# Mutational analysis of a nanobody designed against a bacterial polynucleotide kinase

The starting design is a 124-residue nanobody (VHH) that sits against a helix and the adjoining loop of a bacterial polynucleotide kinase. All structures and binding effects here are computed estimates, not measurements.

Target sequence: MEKTFAIDFDGVIHAYSRGWQASGDIYDKPIPGAREAMANLVSQGFQVAILTARLNPKFDDAPEQKKKIITWLAENEFAEGVHYHEVTNNKPSAIAYIDDRAVRFTNWDQTNEVLHDLVNKGGY

Starting binder sequence: QVQLQESGGGLVQAGGSLRLSCAASEHTSSIKSSGWFRQAPGKEREFVAAINWETGVAYYADSVKGRFTISRDNAKRTQYLQMSSLKPEDTAVYYCAAQGRSVLTILEERYDYWGQGTQVTVSS

The two are predicted to dock like this:
């Protein structure tokens, strides 16, 4: 098994300070430290997959989103084989998933408390 | 299949300049990105530079940043490597390579088409 890290795009690599835009544009700068951290993983022999919901095929613009991401990566000095190996919506088998919206699982008691807070503070 | 033809190599004194050209056969319309690799005597082949043909965005190896410029002319199906401030350690056989993806990559295995190479010799 290849040793892979899966890293979300928006909010992890791309700063995404204004959230989703109707145009689907990628409008922000890289998050400080992302490029170097990704390069360090690759230099240590790990695979790095960029895992993003932007590529979900249920969205009509998924092919355009992939092109936008690849262009944005290149413009910000990310390169395949240096910082990442693929851009995908398919969850890979990975050592870890780096995602700003994840809940770190330890047990269901702790997880239920986090979920309760998210539901109540998010206005559900 | 696609054939790539390098030209412009030769002997030059340190500090000098050369421009390499790489023309793709008239039968190819599928090239989306291209680049240059080089191999010095007794060393492994290494990445030099790559360019996206649609956007013109380029990526450079650290050893050549600021000294080399990659460009392309879509109408002529030709890419160029302008080399300046040449050093003896730039002495190598230079290979052009091309692929059908828009991704900028340093990974040799991603390039489907290769030229035969052109010698660049930088004398001290």
């Amino acid at each position: 098994m290849e040793k892979t890290f899966a890293i979300d795009f928006d909010g992890v690599i791309h700063a995404y300070s204004r959230g989703w835009q109707a145009s689907g544009d990628i409008y922000d700068k890289p998050i400080p430290g992302a490029r170097e951290a990704m390069a360090n993983l690759v230099s240590q022999g790990f695979q790095v997959a960029i895992l993003t919901a932007r590529l979900n095929p249920k969205f009509d613009d998924a092919p355009e989103q992939k092109k936008k991401i690849i262009t944005w990566l290149a413009e910000n000095e990310f390169a395949e084989g240096v910082h990442y190996h693929e851009v995908t919506n398919n969850k890979p088998s990975a050592i870890a998933y780096i995602d700003d919206r994840a809940v770190r699982f330890t047990n269901w008691d702790q997880t239920n408390e986090v979920l309760h807070d998210l539901v109540n503070k998010g206005g559900y | 299949q696609v054939q790539l033809q390098e030209s412009g190599g030769g002997l030059v004194q340190a500090g000098g300049s050369l421009r390499l050209s790489c023309a793709a056969s008239e039968h190819t319309s599928s090239i989306k990105s291209s680049g240059w690799f080089r191999q010095a005597p007794g060393k492994e082949r290494e990445f030099v530079a790559a360019i996206n043909w649609e956007t013109g965005v380029a990526y450079y190896a650290d050893s050549v940043k600021g000294r080399f410029t990659i460009s392309r002319d879509n109408a002529k199906r030709t890419q160029y490597l302008q080399m300046s401030s040449l050093k003896p350690e730039d002495t190598a056989v230079y290979y052009c390579a091309a692929q059908g993806r828009s991704v900028l990559t340093i990974l040799e295995e991603r390039y489907d088409y290769w030229g035969q190479g052109t010698q660049v010799t930088v004398s001290s």

Residues are numbered sequentially along each chain, not by an antibody scheme. In the binder's CDR2, Glu54 forms a salt bridge with target Lys67, Val57 rests against target Ala74 and Glu75, and Tyr59 lies over target Glu77 and Ala79. Framework Lys65 pairs with target Glu77.

CDR3 gathers around target Glu80, with salt bridges from Arg101 and Arg110, hydrogen bonds from Thr105, and backbone hydrogen bonds from Leu104 and Ile106. Binder Val103, Leu104, Ile106 and Leu107 also cover a patch formed by target Ile70, Ala74 and Glu80 through Val82.

Each mutant is made from, and compared with, the incumbent, the best design up to that point.

## 1. Arg110→Lys

With Arg110→Lys, the binder is predicted to bind the target more avidly. Arg110 in CDR3 forms a salt bridge with target Glu80, whereas the shorter lysine keeps the positive charge but only grazes that residue. The contacts do not explain the gain, though they suggest that this salt bridge is dispensable. The mutant becomes the incumbent.

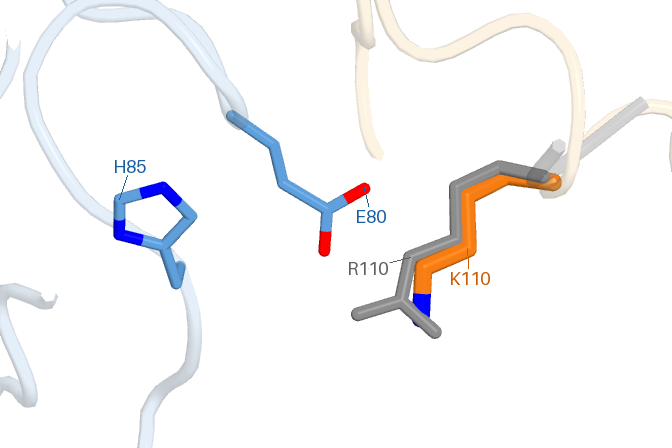
Arg110→Lys near target Glu80 and His85, with the old side chain in gray, the new one in orange and target residues in blue. Only one of the repeated predictions is pictured each time, with dashes for its possible hydrogen bonds; the text follows the consensus of the predictions, so the two can differ.

## 2. Val57→Lys + Arg101→His + Ser102→Trp

Val57→Lys + Arg101→His + Ser102→Trp renders the modelled binder far less sticky toward the target. No reliable complex emerges, so the new contacts are unknown. Histidine is shorter than Arg101 and mostly uncharged, a poor substitute opposite target Glu80. Lysine brings a charge to the spot over target Ala74, and tryptophan adds bulk where Ser102 brushes target Ile70. Any of these could be responsible, and none is kept.

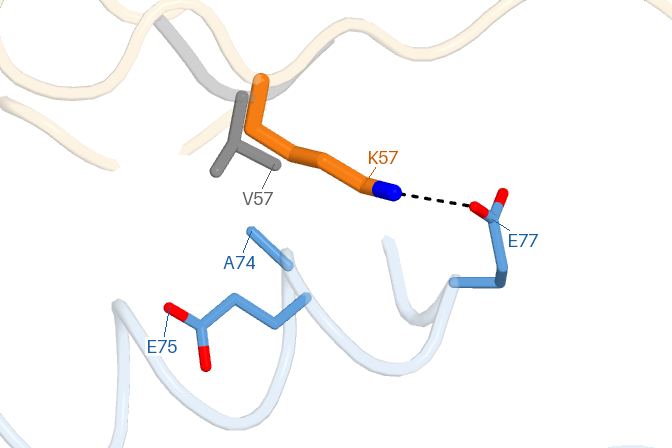
Val57→Lys beside target Ala74, Glu75 and Glu77.

## 3. Val57→Tyr + Leu104→Asp + Leu107→Val

The Val57→Tyr + Leu104→Asp + Leu107→Val change severely hurts predicted binding, and the mutant's position on the target is uncertain. Aspartate replaces a leucine that covers target Ala74, putting a negative charge near target Glu80. Tyrosine needs more room than Val57 against the helix, and valine has less reach than Leu107 toward target Gly81. Their separate effects are unresolved, and the incumbent stands.

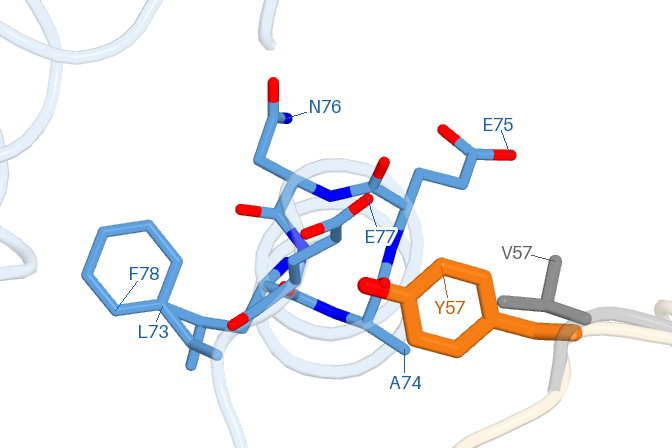
Val57→Tyr, laid onto the incumbent's pose, with target residues Leu73 through Phe78.

## 4. Ile106→Leu

With Ile106→Leu, the binder is expected to grip the target far worse, and the mutation is dropped. Ile106 lies against target Gly81 and Val82 while its backbone hydrogen-bonds to target Glu80. The leucine mutant cannot be placed with confidence. Since the two residues are isomers, shape is the likely issue: isoleucine branches next to the backbone and may help hold this stretch of CDR3 in position.

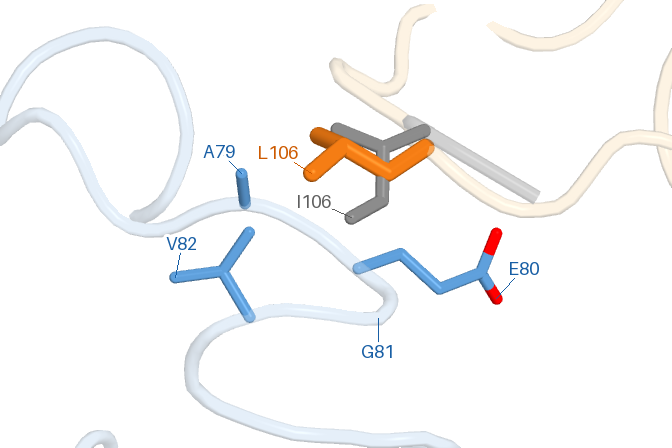
Ile106→Leu beside target Ala79, Glu80, Gly81 and Val82.

## 5. Val57→Leu + Tyr59→Phe + Ser102→Ile

With Val57→Leu + Tyr59→Phe + Ser102→Ile, the computed binder holds the target more avidly. Leu57 keeps valine's contacts with target Ala74 and Glu75. Phe59 covers target Glu77, Ala79 and Val82, as tyrosine does in the incumbent, and also reaches target His83. Where Ser102 only skims target Ile70, isoleucine settles against both Ile70 and Lys67.

Broader nonpolar contact plausibly accounts for the gain, although no single mutation can be credited. All three join Lys110 in the new incumbent.

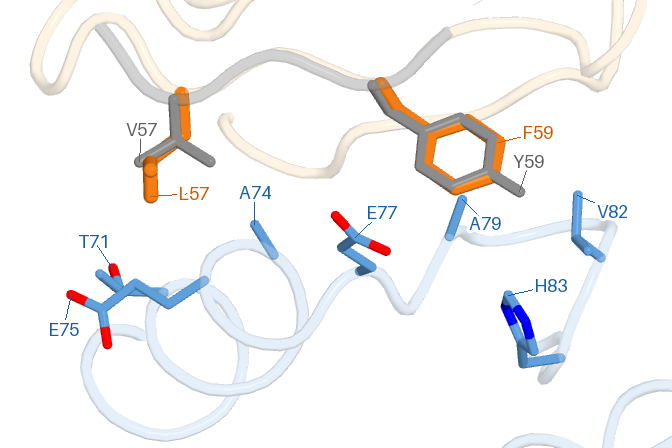
Tyr59→Phe and Val57→Leu with target Thr71, Ala74, Glu75, Glu77, Ala79, Val82 and His83.

## 6. Arg101→Gln + Ile102→Phe + Leu107→Trp

Arg101→Gln + Ile102→Phe + Leu107→Trp is predicted to make the binder much less sticky, leaving no dependable binding geometry. Neutral glutamine cannot reproduce the salt bridge to target Glu80. The aromatic rings may also crowd the sites that Ile102 fills at target Lys67 and Ile70 and that Leu107 fills at target Glu80 and Gly81. Charge and size cannot be separated here, and the set is discarded.

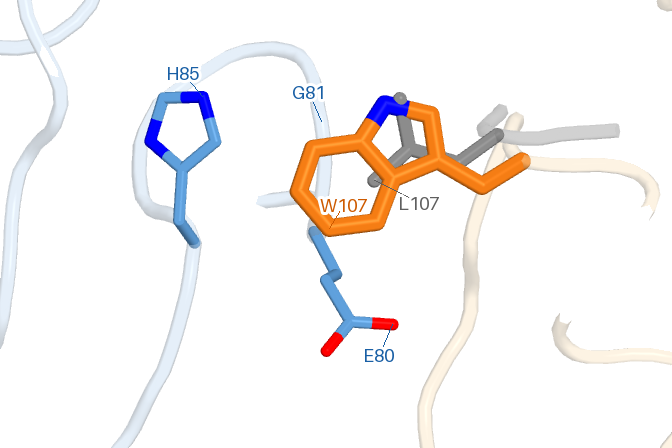
Leu107→Trp near target Glu80, Gly81 and His85.

## 7. Leu107→Tyr

The Leu107→Tyr change greatly hurts modelled binding. Tyrosine stays against target Gly81 and gains both packing and a hydrogen bond with target His85, but gives up leucine's contact with target Glu80. Elsewhere, binder Leu104 leaves target Ala74, and binder Thr105 loses its hydrogen bond to the Glu80 backbone. The ring appears to win peripheral contacts by disturbing the center of CDR3. Leu107 stays.

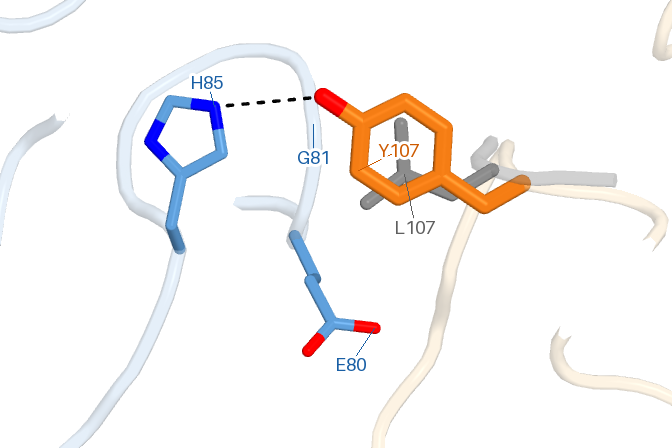
Leu107→Tyr with target Glu80, Gly81 and His85.

## 8. Leu107→Arg

With Leu107→Arg, the binder is expected to grip the target worse. Arginine touches target Glu80 and Gly81, as leucine does, but forms no salt bridge despite the neighboring acid. The contacts alone do not explain the decline; a flexible, charged side chain may simply fit less well than a compact, nonpolar one. The incumbent is unchanged.

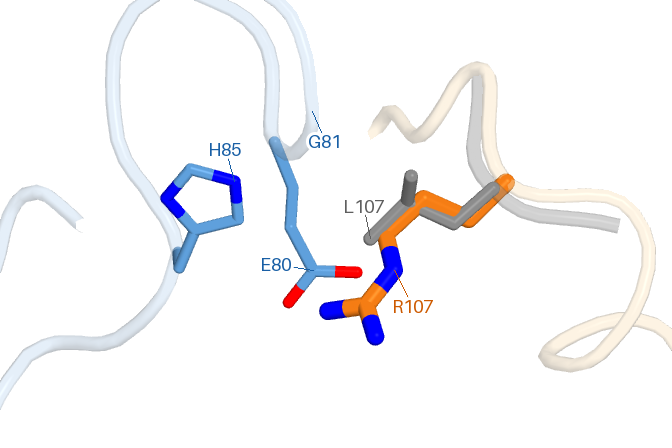
Leu107→Arg beside target Glu80, Gly81 and His85.

## 9. Glu54→Met

With Glu54→Met, the prediction is for far less avid binding. Glu54 in CDR2 pairs with Lys67 on the target helix, while uncharged methionine finds no lasting contact with the target. An acid seems to suit this position better than a nonpolar chain of similar length, and Glu54 is retained.

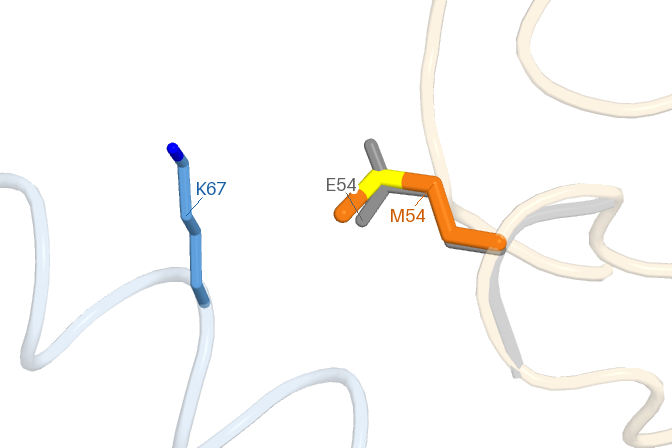
Glu54→Met opposite target Lys67.

## 10. Leu57→Ala + Phe59→Ser + Leu104→Arg

Leu57→Ala + Phe59→Ser + Leu104→Arg leaves the modelled binder far less sticky, with no well-defined complex. Alanine and serine remove much of the CDR2 surface that covers the target helix and loop. Arginine introduces a long, charged side chain where Leu104 meets target Ala74. Lost nonpolar contact is a reasonable explanation, but it cannot be assigned to one site. None of the three is carried forward.

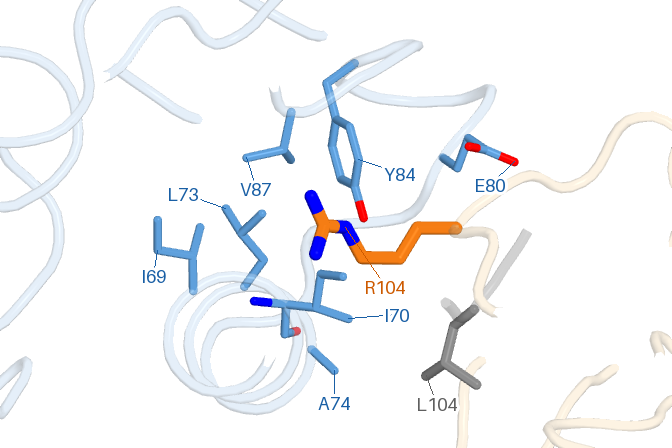
Leu104→Arg, laid onto the incumbent's pose, among target residues including Ile70, Leu73, Ala74, Glu80 and Tyr84.

## 11. Thr55→Ser + Leu57→Asp + Thr105→Ile

The Thr55→Ser + Leu57→Asp + Thr105→Ile change sharply hurts computed binding, and no trustworthy pose results. Thr55 has only marginal contact with target Thr71, so serine looks the mildest substitution. Aspartate at 57 would face the like charge of target Glu75, and isoleucine lacks the hydroxyl that Thr105 offers target Glu80. Either could be costly, and the incumbent remains.

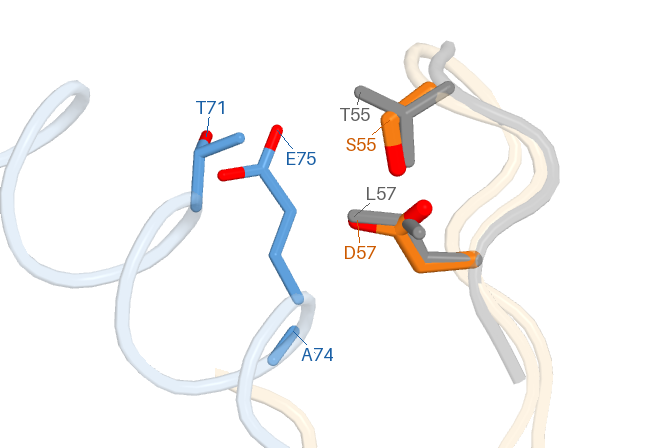
Leu57→Asp and Thr55→Ser, laid onto the incumbent's pose, with target Thr71, Ala74 and Glu75.

## 12. Thr105→Asp

With Thr105→Asp, the binder is predicted to grip the target far worse. Thr105 nestles against target Glu80 and hydrogen-bonds to both its side chain and its backbone. The mutant has no reliable placement, probably because aspartate removes a hydrogen-bond donor and sets one negative charge against another. Threonine is kept.

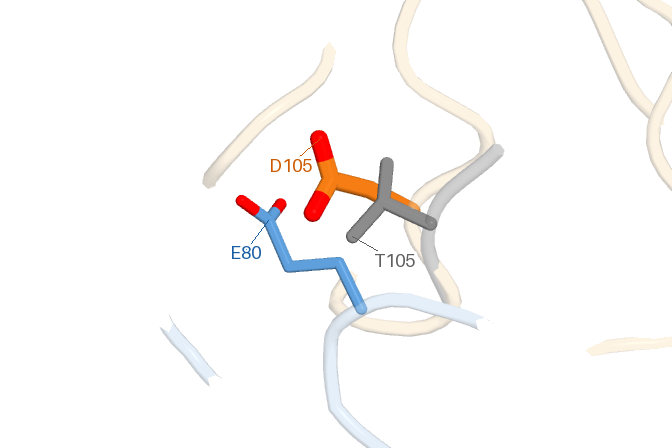
Thr105→Asp, laid onto the incumbent's pose, next to target Glu80.

## 13. Leu107→Lys

With Leu107→Lys, the binder is expected to bind less avidly. Lysine keeps the contact with target Gly81 but loses the one with target Glu80. As with arginine, no salt bridge forms, which suggests that proximity to an acid is not enough to make a positive charge useful. The mutation is not adopted.

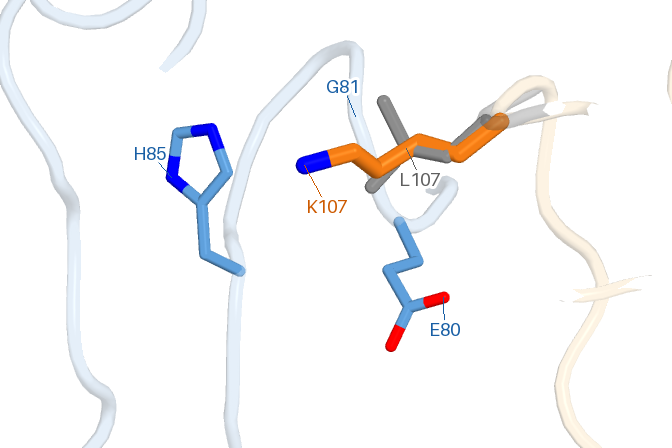
Leu107→Lys near target Glu80, Gly81 and His85.

## 14. Thr55→Pro

Thr55→Pro renders the modelled binder about as sticky as before, so the incumbent stays. Proline, like threonine, only brushes target Thr71. The neighboring salt bridge between binder Glu54 and target Lys67 disappears, perhaps because proline constrains the CDR2 backbone. Since this carries no evident cost, loss of the bridge may not fully explain the Glu54→Met result.

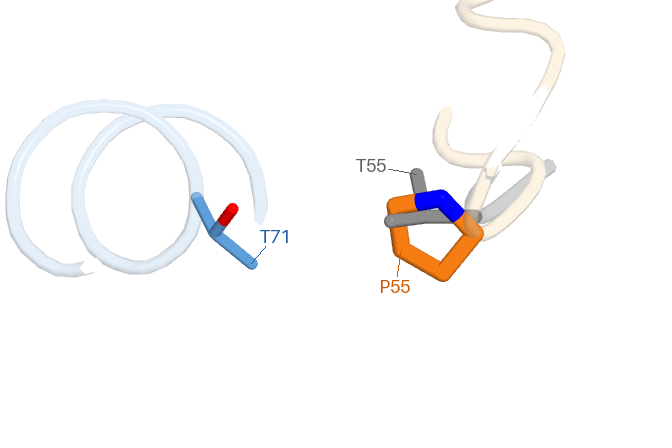
Thr55→Pro beside target Thr71.

## 15. Arg101→Tyr

The Arg101→Tyr change badly hurts predicted binding and is not kept. Arg101 forms a salt bridge with target Glu80, which neutral tyrosine cannot replace, and the mutant's binding position is unresolved. This single mutation suggests that the site needs a long, positively charged side chain, consistent with the earlier mutants containing histidine or glutamine there.

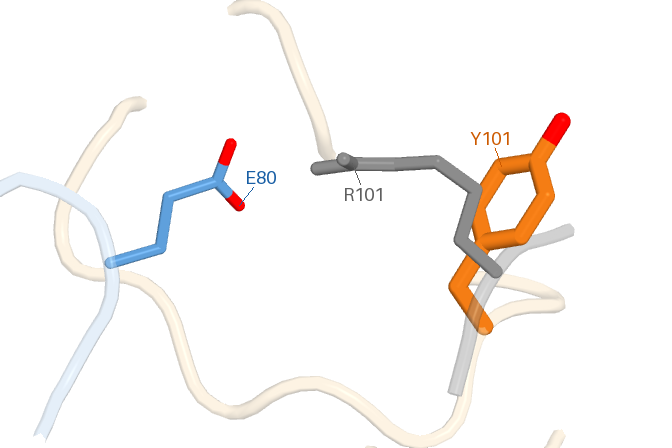
Arg101→Tyr opposite target Glu80.

## 16. Leu107→Asp

With Leu107→Asp, the computed binder grips the target far worse. Leucine's contacts with target Glu80 and Gly81 vanish, and aspartate makes no persistent ones of its own. Its short reach and repulsion from Glu80 may explain why it fares worse than arginine or lysine. Leu107 again stays.

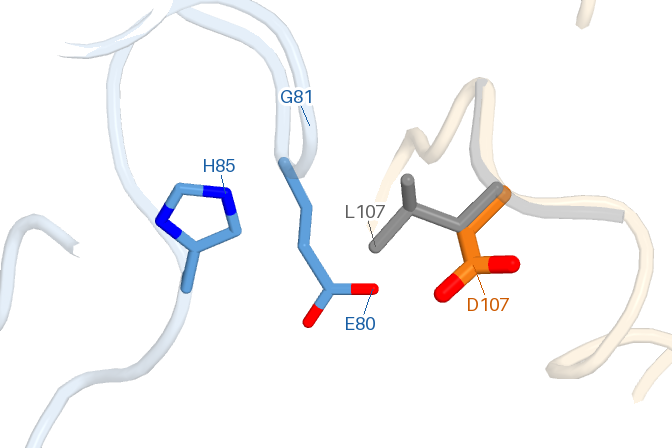
Leu107→Asp with target Glu80, Gly81 and His85.

## 17. Arg101→Tyr + Thr105→Arg + Leu107→Phe

With Arg101→Tyr + Thr105→Arg + Leu107→Phe, the binder is predicted to bind far less avidly, and no credible complex forms. All three original residues contact target Glu80. Arg101→Tyr is highly unfavorable alone, and supplying an arginine at 105, with phenylalanine at 107, does not rescue it. The individual effects of those two mutations are unknown, and the incumbent holds.

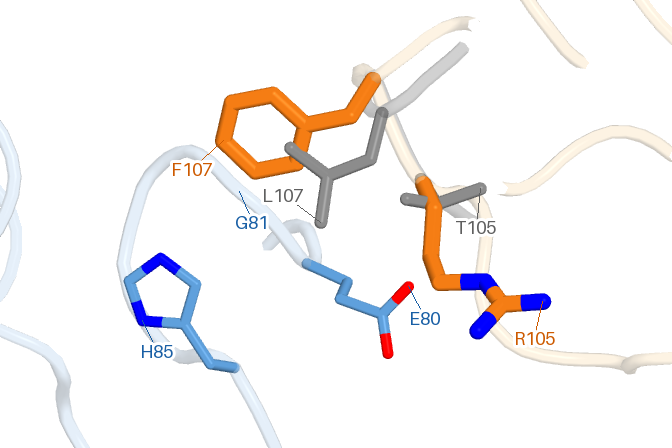
Leu107→Phe and Thr105→Arg, laid onto the incumbent's pose, near target Glu80, Gly81 and His85.

## The final design and what the target favors

The best design overall is mutant 5, carrying Val57→Leu + Tyr59→Phe + Ser102→Ile + Arg110→Lys. Its interface is modelled with confidence, and its predicted binding is far better than that of the starting design.

Final binder sequence: QVQLQESGGGLVQAGGSLRLSCAASEHTSSIKSSGWFRQAPGKEREFVAAINWETGLAFYADSVKGRFTISRDNAKRTQYLQMSSLKPEDTAVYYCAAQGRIVLTILEEKYDYWGQGTQVTVSS

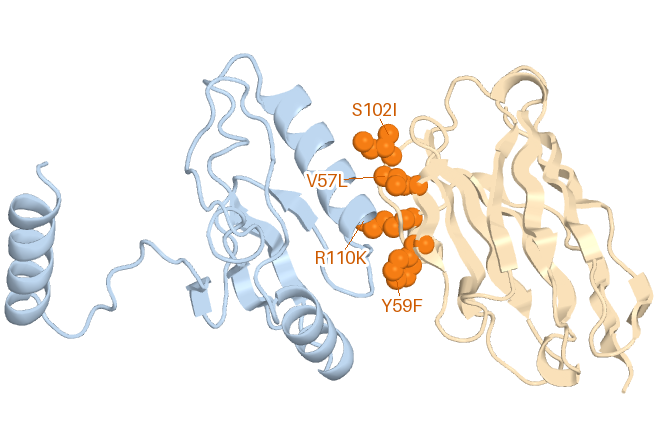
The final complex, with the target in pale blue, the binder in pale orange and side chains that differ from the start as orange spheres.

The predictions favor a CDR3 fitted closely around target Glu80. On the binder, that means arginine at 101 for the salt bridge, threonine at 105 for hydrogen bonding, and the backbone bonds from Leu104 and Ile106. Shape appears to matter as well: isoleucine is preferred over leucine at 106, and leucine at 107 outperforms every replacement tested alone.

Around this center, the predictions favor nonpolar coverage of the target helix and loop by binder Leu57, Phe59 and Ile102, which are supported as a group, alongside Val103 and Leu104. Glu54 is best retained opposite target Lys67. Framework Lys65 pairs with target Glu77 but is untested. At the margins, position 55 tolerates proline, and lysine is preferred over arginine at 110.

The changes to avoid are removing the charge at 101, placing an acid at 105 or 107 beside target Glu80, and substituting a basic residue or tyrosine at 107. In these models, a new contact at the edge of the site does not compensate for disturbing the fit around Glu80.